Student: The target is the Kappa-fimbriae regulatory protein from Edwardsiella, and the binder is a nanobody. All the structures here, and every verdict on binding, come from computer prediction; none of it has been measured at the bench.
Target sequence: MDKRIPLRSGISHFTAATRKKGRLCSGDLSENQFWLLVEISPISSEKIIDAMWEYLILGHTRKEICERIGVSNGYLSTSLGRLSYIHHIVSCLAGYYKT
Starting nanobody: QVQLVESGGGLVQAGDSLRLSCAASGRRLSHYNVGWFRQALGKEREFVAVIMRINSDTYYTDSVKGRFTISRDNAKNTVYLQMNSLKPEDTAVYYCARALKGGLFGIPYPETYDYWGQGTQVTVSS

Here is the predicted structure of the unmutated complex.
């Protein structure tokens, strides 16, 4: 048993490849977490926010989203990267608020 | 492209209740902070209530606390303002508005909101 199934939270066969750079994937965030991250981010385009929501919350594919919403794959990829970085920084901050 | 439509206004007696609706076409209202404002004749538009996209937190101006309740029905893409124990002072045109961002401190300011409905009249007679 390996990279796909084992025991890291039930072991996901998609997680290792998509998280190599700490990227967020569908299922990583609750809706409320998503909106908190967006709120503190510099991202303000309605279209790209809708696209990220569909990808991270609804689990739609990037191709489907880009074709329907009309954002480029590069723009979506860059924006997801920005949100993923913010998520990482928030994860680092979390220890400071536990006490 | 985005349209907010208020409904449910009317003429009522003091002490009565009304429920206002703000229905949206296009985008999901759950992705925005959605507020109600009102404007009485000869006065500036004032904040009444907001429901936040984060955690569905609600905030009210002091004069309506305990009497008005804002809520959201995501399936109908609609925000409601339940107005109980209406007073003549509540007489105004009520506007629905949405904002993509704007923290707690921006909520009461009309310039925070990027789309507005056309308004619905509420008249409370003595």
């Amino acid at each position: 048993m390996d990279k796909r199934i084992p025991l890291r939270s039930g072991i996901s066969h998609f997680t290792a490849a998509t998280r190599k750079k700490g990227r967020l994937c569908s299922g990583d965030l609750s809706e409320n977490q998503f909106w908190l991250l967006v709120e503190i981010s510099p991202i303000s385009s309605e279209k790209i926010i809708d696209a990220m929501w569909e990808y991270l919350i609804l689990g739609h594919t990037r191709k489907e989203i880009c074709e329907r919403i009309g954002v480029s794959n590069g723009y979506l990829s860059t924006s997801l990267g920005r949100l993923s970085y913010i998520h990482h920084i928030v994860s680092c901050l979390a220890g400071y608020y536990k006490t | 492209q985005v349209q907010l439509v208020e409904s449910g206004g009317g003429l009522v007696q003091a002490g009565d209740s009304l429920r206002l609706s703000c229905a949206a076409s296009g985008r999901r209202l759950s992705h925005y902070n959605v507020g109600w404002f009102r404007q009485a004749l000869g006065k500036e538009r004032e904040f009444v209530a907001v429901i936040m996209r984060i955690n569905s937190d609600t905030y009210y101006t002091d004069s309506v606390k305990g009497r008005f309740t804002i809520s959201r029905d995501n399936a109908k893409n609609t925000v409601y303002l339940q107005m109980n124990s209406l007073k003549p002072e509540d007489t105004a045109v009520y506007y629905c508005a949405r904002a993509l961002k704007g923290g707690l401190f921006g909520i009461p300011y009309p310039e925070t909101y990027d789309y507005w409905g056309q308004g619905t009249q509420v008249t409370v007679s003595s």
The first design makes three substitutions at once, numbered straight along the nanobody chain: R53H in CDR2, plus R98N and D114N in CDR3. R53 packs on the target's W35 and forms a salt bridge with its E39. R98 has a salt bridge with the target's E46, while D114 sits near that same E46, like charge facing like. What happens?

Tutor: The trio is predicted to be harmful, so the starting nanobody remains the working design. The model doesn't settle on a reliable placement for this version, so its new contacts can't be read. Two arginines that pair with acidic target residues are gone, which may be part of the reason, but the three changes can't be separated.

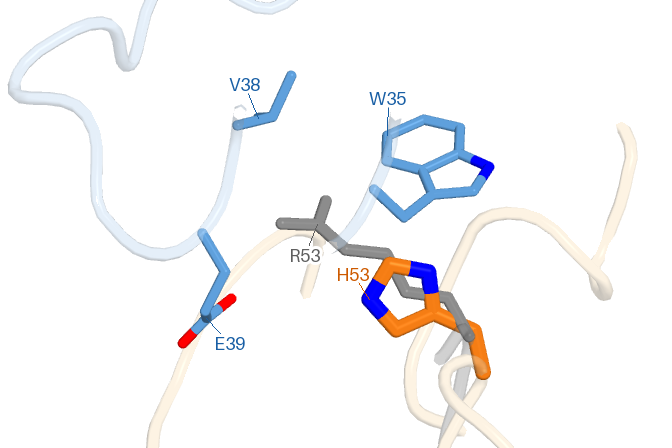
Close-up of R53H with the target's W35, V38 and E39; the old side chain is gray, the new one orange and the target's residues blue. The close-ups each come from a single predicted structure, whose polar contacts are dashed; the description keeps to bonds found in a majority of the models.

Student: Next is G102K, in CDR3. G102 has no side chain to offer and only just reaches the target's E39. What does a lysine do there?

Tutor: Computed binding goes up, and G102K joins the working design. K102's side chain hydrogen-bonds to the backbone of the target's V38, S41 and I43, and it packs against V38 and E39. Next door, G103 gains a backbone hydrogen bond to E39. There are losses too: L100 no longer packs on S44 and I49, and K101 gives up its bond to V38's backbone. A long, positively charged side chain probably suits this spot because it can reach exposed backbone beside an acidic residue.

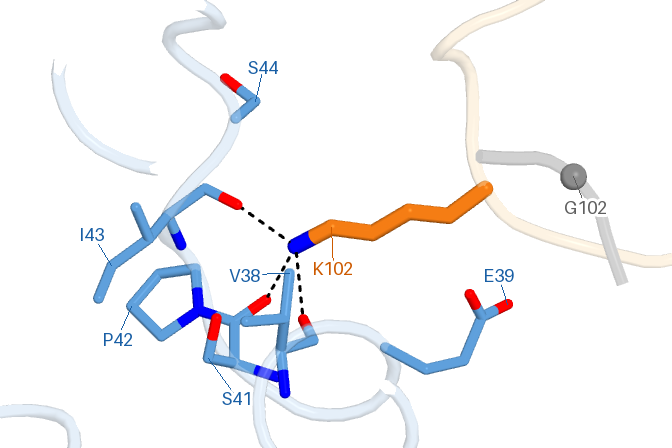
Close-up of G102K with the target's V38, E39, S41, P42, I43 and S44.

Student: Now H31T, in CDR1. H31 lies against two of the target's tryptophans, W35 and W53. Can threonine stand in for it?

Tutor: It is expected to be a much weaker binder, and H31 stays. T31 still packs on W35 but loses W53. Threonine is smaller than histidine and has no aromatic ring, so it likely covers less of this tryptophan-rich surface.

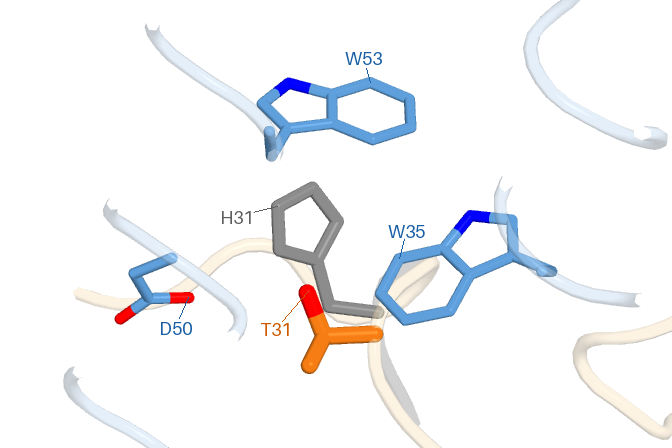
Close-up of H31T with the target's W35, D50 and W53.

Student: Back to CDR3, this time with R98P alone. The arginine's salt bridge with the target's E46 is at stake.

Tutor: This substitution is predicted to be harmful, and the working design keeps R98. P98 makes no lasting contact with the target. The salt bridge is the visible loss, but proline also stiffens the backbone, so the missing charge may not be the whole story.

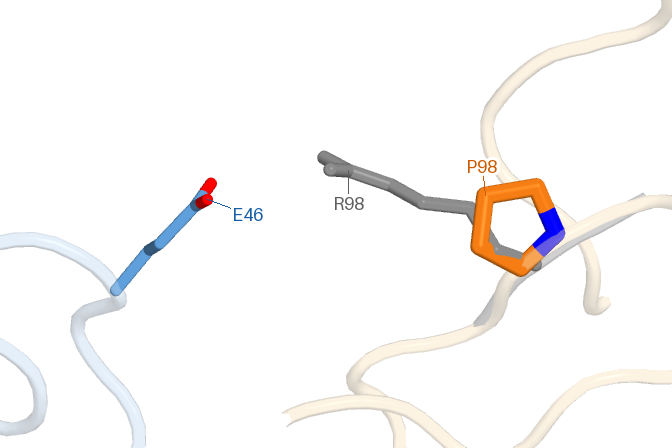
Close-up of R98P with the target's E46.

Student: G103N comes next, right beside the new lysine. G103 touches the target through its backbone, with a hydrogen bond to E39.

Tutor: Computed binding goes down, so the glycine is kept. N103 only grazes E39 and the backbone bond disappears, while K102 stops packing on V38. Glycine is the smallest residue, and adding a side chain here may disturb how closely the loop can approach.

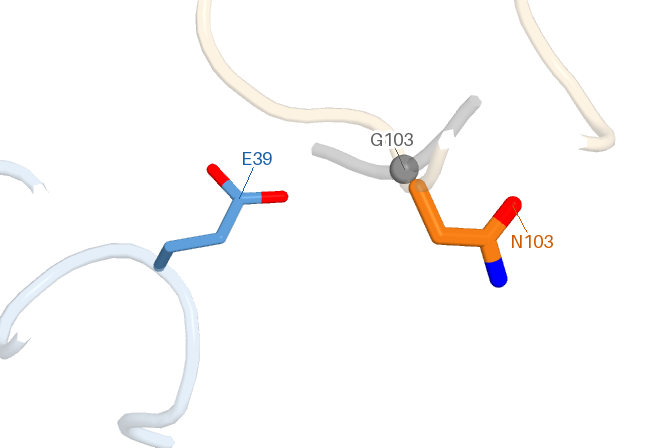
Close-up of G103N with the target's E39.

Student: What about N55M, in CDR2? N55 holds the target's N32 through hydrogen bonds, one of them from its own backbone. Methionine would swap a polar side chain for a greasy one.

Tutor: Despite the lost hydrogen bonds, this is expected to be a stronger binder, and N55M is carried forward. M55 packs on both N32 and the target's L36. The likely gain is hydrophobic: methionine is longer and less polar than asparagine, and it now covers a leucine.

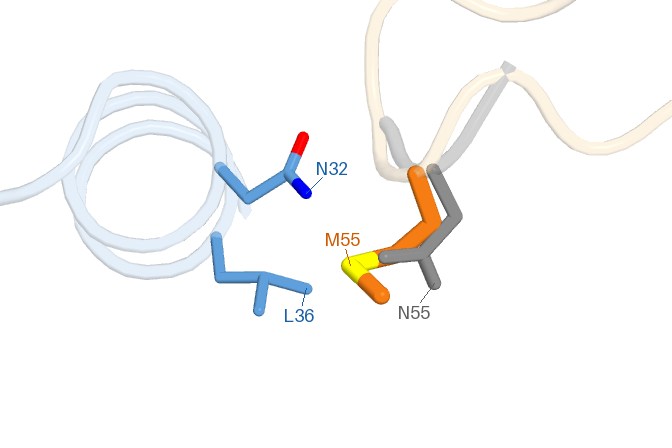
Close-up of N55M with the target's N32 and L36.

Student: One position along, I54V trims a CDR2 side chain slightly. I54 packs on the target's W35 and E39.

Tutor: That one is predicted to be harmless, neither gain nor loss, and the working design is unchanged. V54 keeps both contacts and also packs on L36. The two side chains are both hydrophobic and close in size, which fits the flat result.

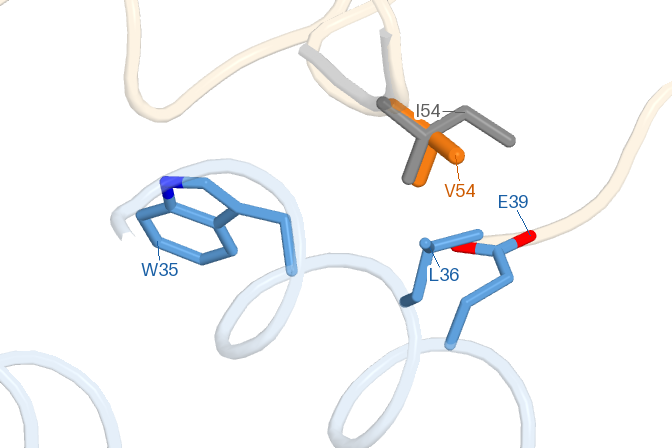
Close-up of I54V with the target's W35, L36 and E39.

Student: The next design combines M52R and S56G in CDR2 with L100S in CDR3. Neither M52 nor S56 has a steady contact with the target, and L100 packs on E46.

Tutor: Taken together, they leave computed binding about where it was, and none is adopted. R52 forms a salt bridge with the target's E39, and S100 both packs on E46 and hydrogen-bonds to it. G56 still touches nothing. Against that, R98 loses its salt bridge with E46, and the nanobody's D114 comes close to that same glutamate. Gains and losses may be cancelling, though the combination can't show which change does what.

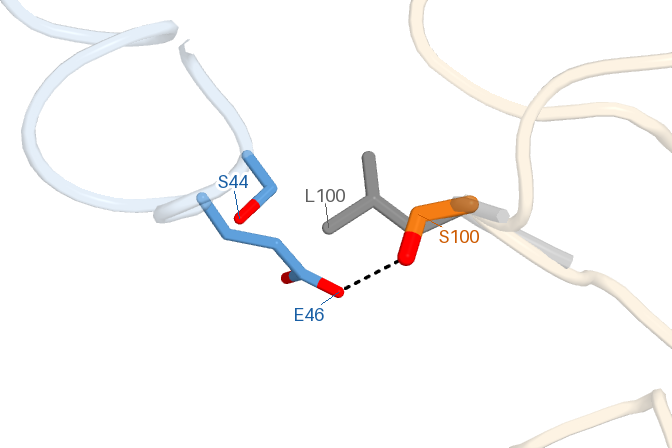
Close-up of L100S with the target's S44 and E46.

Student: Then here is M52R by itself, starting again from an M52 that makes no steady contact.

Tutor: Computed binding barely moves, and M52 remains. The new arginine does pair with E39, as opposite charges should, but R28 in CDR1 stops packing on W53. That loss may offset the new salt bridge.

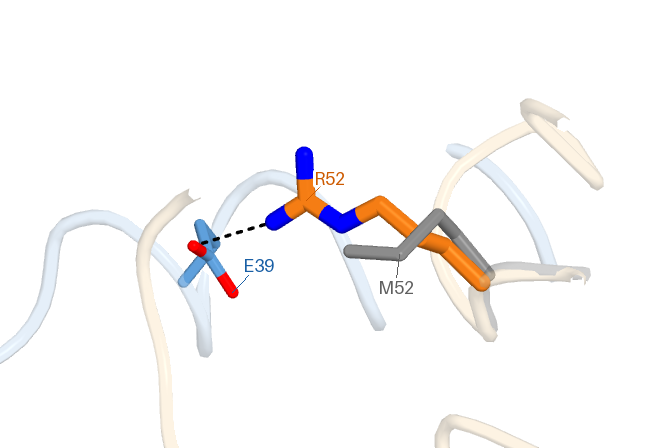
Close-up of M52R with the target's E39.

Student: And L100S by itself, where L100 packs on E46?

Tutor: Again there is no real change, so the leucine stays. S100 keeps the packing and adds a hydrogen bond to E46, but D114 now sits near that glutamate with the same negative charge. One plausible reading is that the polar gain and the repulsion balance out.

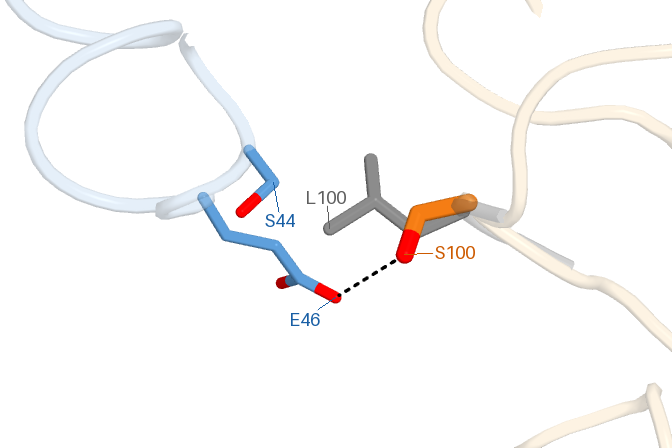
Close-up of L100S with the target's S44 and E46.

Student: Another triple: Y32R in CDR1, M55F in CDR2 and G103T in CDR3. Y32 hydrogen-bonds to E46 and packs on it, M55 covers N32 and L36, and G103 has its backbone bond to E39.

Tutor: Computed binding goes down sharply, and all three are dropped. R32 does form a salt bridge with E46 and still packs there. F55 packs on N32, with a backbone hydrogen bond to it, but leaves L36. T103 has no steady contact. Elsewhere, R53 regains its salt bridge with E39 and K101 packs on S44, while L100 leaves E46 and K102 loses V38 and its bond to I43's backbone. The loosened CDR3 contacts may explain much of the drop, but no single substitution can be blamed.

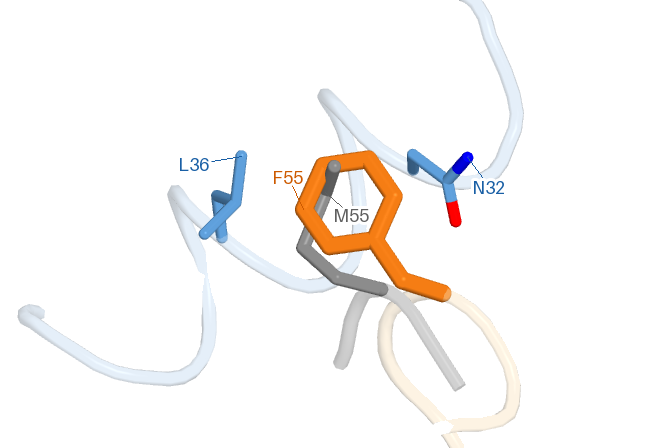
Close-up of M55F with the target's N32 and L36.

Student: Now M52R, I54V and L100S go in together. As before, M52 has no steady contact, I54 packs on W35 and E39, and L100 packs on E46.

Tutor: This set is predicted to be helpful, and all three enter the working design. R52 pairs with E39, V54 packs on W35, L36 and E39, and S100 packs on E46 and hydrogen-bonds to it. D114 is still near E46. Each substitution alone made no clear difference, so the benefit appears only in combination, and the contacts don't show why.

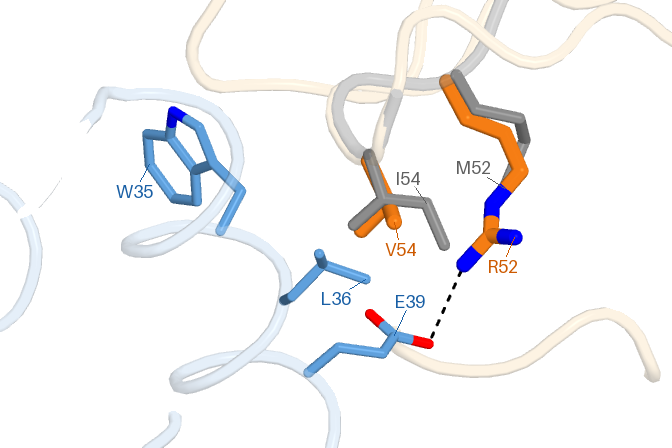
Close-up of I54V and M52R with the target's W35, L36 and E39.

Student: Let's return to position 98 with R98F, which again removes the arginine paired with E46.

Tutor: This time the substitution is predicted to be harmless, though it isn't taken up. F98 has no steady contact, and R27 loses its own salt bridge with E46, yet R28 gains one with the target's E54. So losing the charge at 98 need not be costly. Proline's stiffness may have mattered more in R98P, although that was tried in an earlier working design.

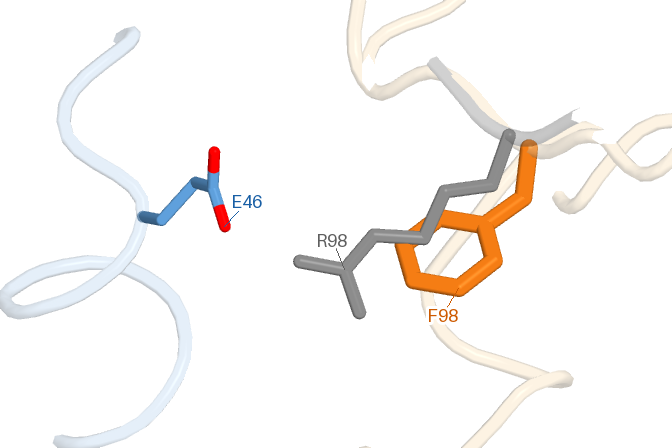
Close-up of R98F with the target's E46.

Student: G103F puts a large aromatic ring where the glycine's backbone bonds to E39. Does size help?

Tutor: No, it is expected to be a weaker binder, and G103 stays. F103 hardly meets E39, the backbone bond is lost, and Y32 no longer packs on E46. As with asparagine, the likely problem is a side chain where the loop has little room for one.

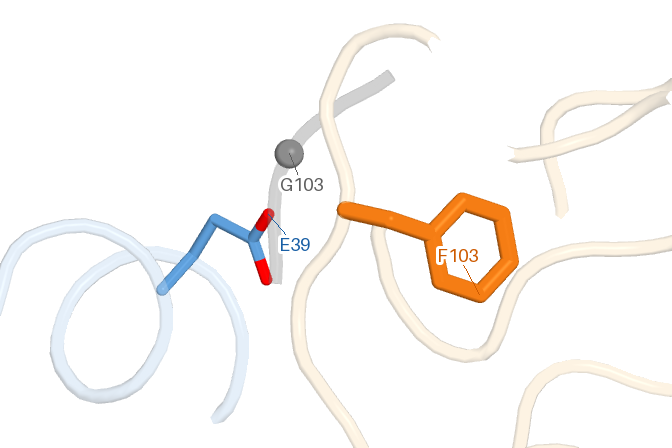
Close-up of G103F with the target's E39.

Student: What about R27S, in CDR1? R27 has salt bridges with both E46 and D50 on the target.

Tutor: Computed binding falls a long way, and the arginine is retained. S27 has no steady contact. R28 also leaves W53, H31 loses its hydrogen bond to D50, and M55 leaves L36. Serine carries no charge, so it can't replace arginine between two acidic residues.

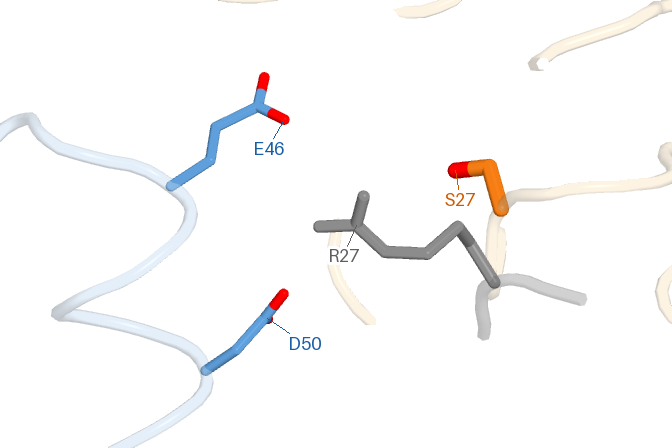
Close-up of R27S with the target's E46 and D50.

Student: K102I tests the lysine added earlier. It bonds to the backbone of V38, S41 and I43, and packs on V38 and E39.

Tutor: The swap is predicted to be harmful, so K102 stays. I102 only skims E39. K101 partly steps in, bonding to the backbone of V38 and S41 and packing on E39, but S100's bond to E46 and G103's to E39 both vanish. Isoleucine's side chain has neither charge nor hydrogen-bonding ability, which probably explains the loss.

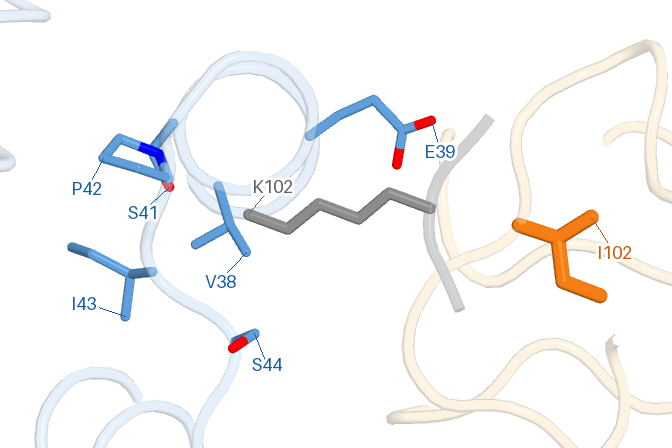
Close-up of K102I with the target's V38, E39, S41, P42, I43 and S44.

Student: And S30D, in CDR1, where S30 makes only slight contact with W35?

Tutor: It is expected to be a far weaker binder, and S30 is kept. D30 comes near the target's E31, R28 leaves W53, and S100 stops packing on E46. Adding a negative charge beside an acidic residue likely causes repulsion.

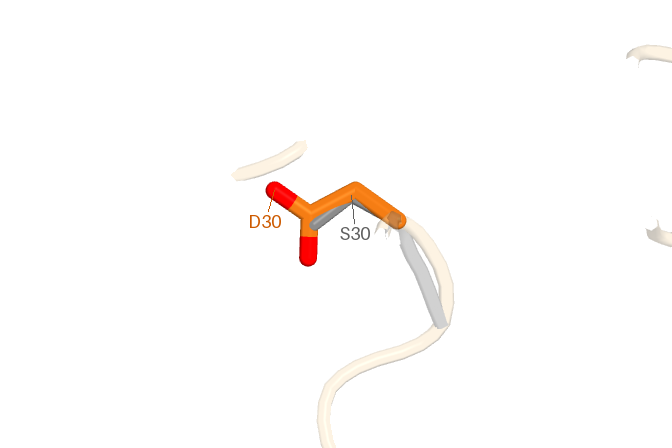
Close-up of S30D, where no target residue is close enough to be drawn.

Student: Where does that leave the working design?

Tutor: The best design carries G102K, N55M, M52R, I54V and L100S, and is predicted to bind far better than the starting nanobody. The model is moderately confident in its interface.
Final nanobody: QVQLVESGGGLVQAGDSLRLSCAASGRRLSHYNVGWFRQALGKEREFVAVIRRVMSDTYYTDSVKGRFTISRDNAKNTVYLQMNSLKPEDTAVYYCARASKKGLFGIPYPETYDYWGQGTQVTVSS

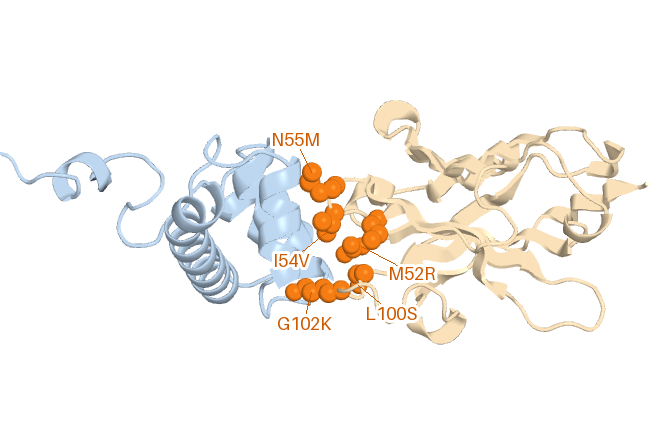
The whole final complex, with the target pale blue, the binder pale orange, and the side chains that differ from the start shown as orange spheres.

Student: So what does this target want from a binder?

Tutor: The predictions favor positive charge facing its acidic residues. R27, between E46 and D50, looks most important; R98 is less clear, since phenylalanine is tolerated there and proline isn't. At 102, a long side chain that can hydrogen-bond, such as lysine, suits the backbone of V38, S41 and I43. Near W35, L36 and W53, the predictions favor an aromatic H31 over threonine, a hydrophobic residue at 54, and methionine over asparagine at 55. R52 and S100 seem useful only alongside V54.

As for what to avoid, keep position 103 as glycine: asparagine and phenylalanine both weaken predicted binding, and threonine appeared in a triple that did too. Don't add negative charge near E31, as S30D does. R53 and D114 were changed only together with R98, so their separate roles remain open.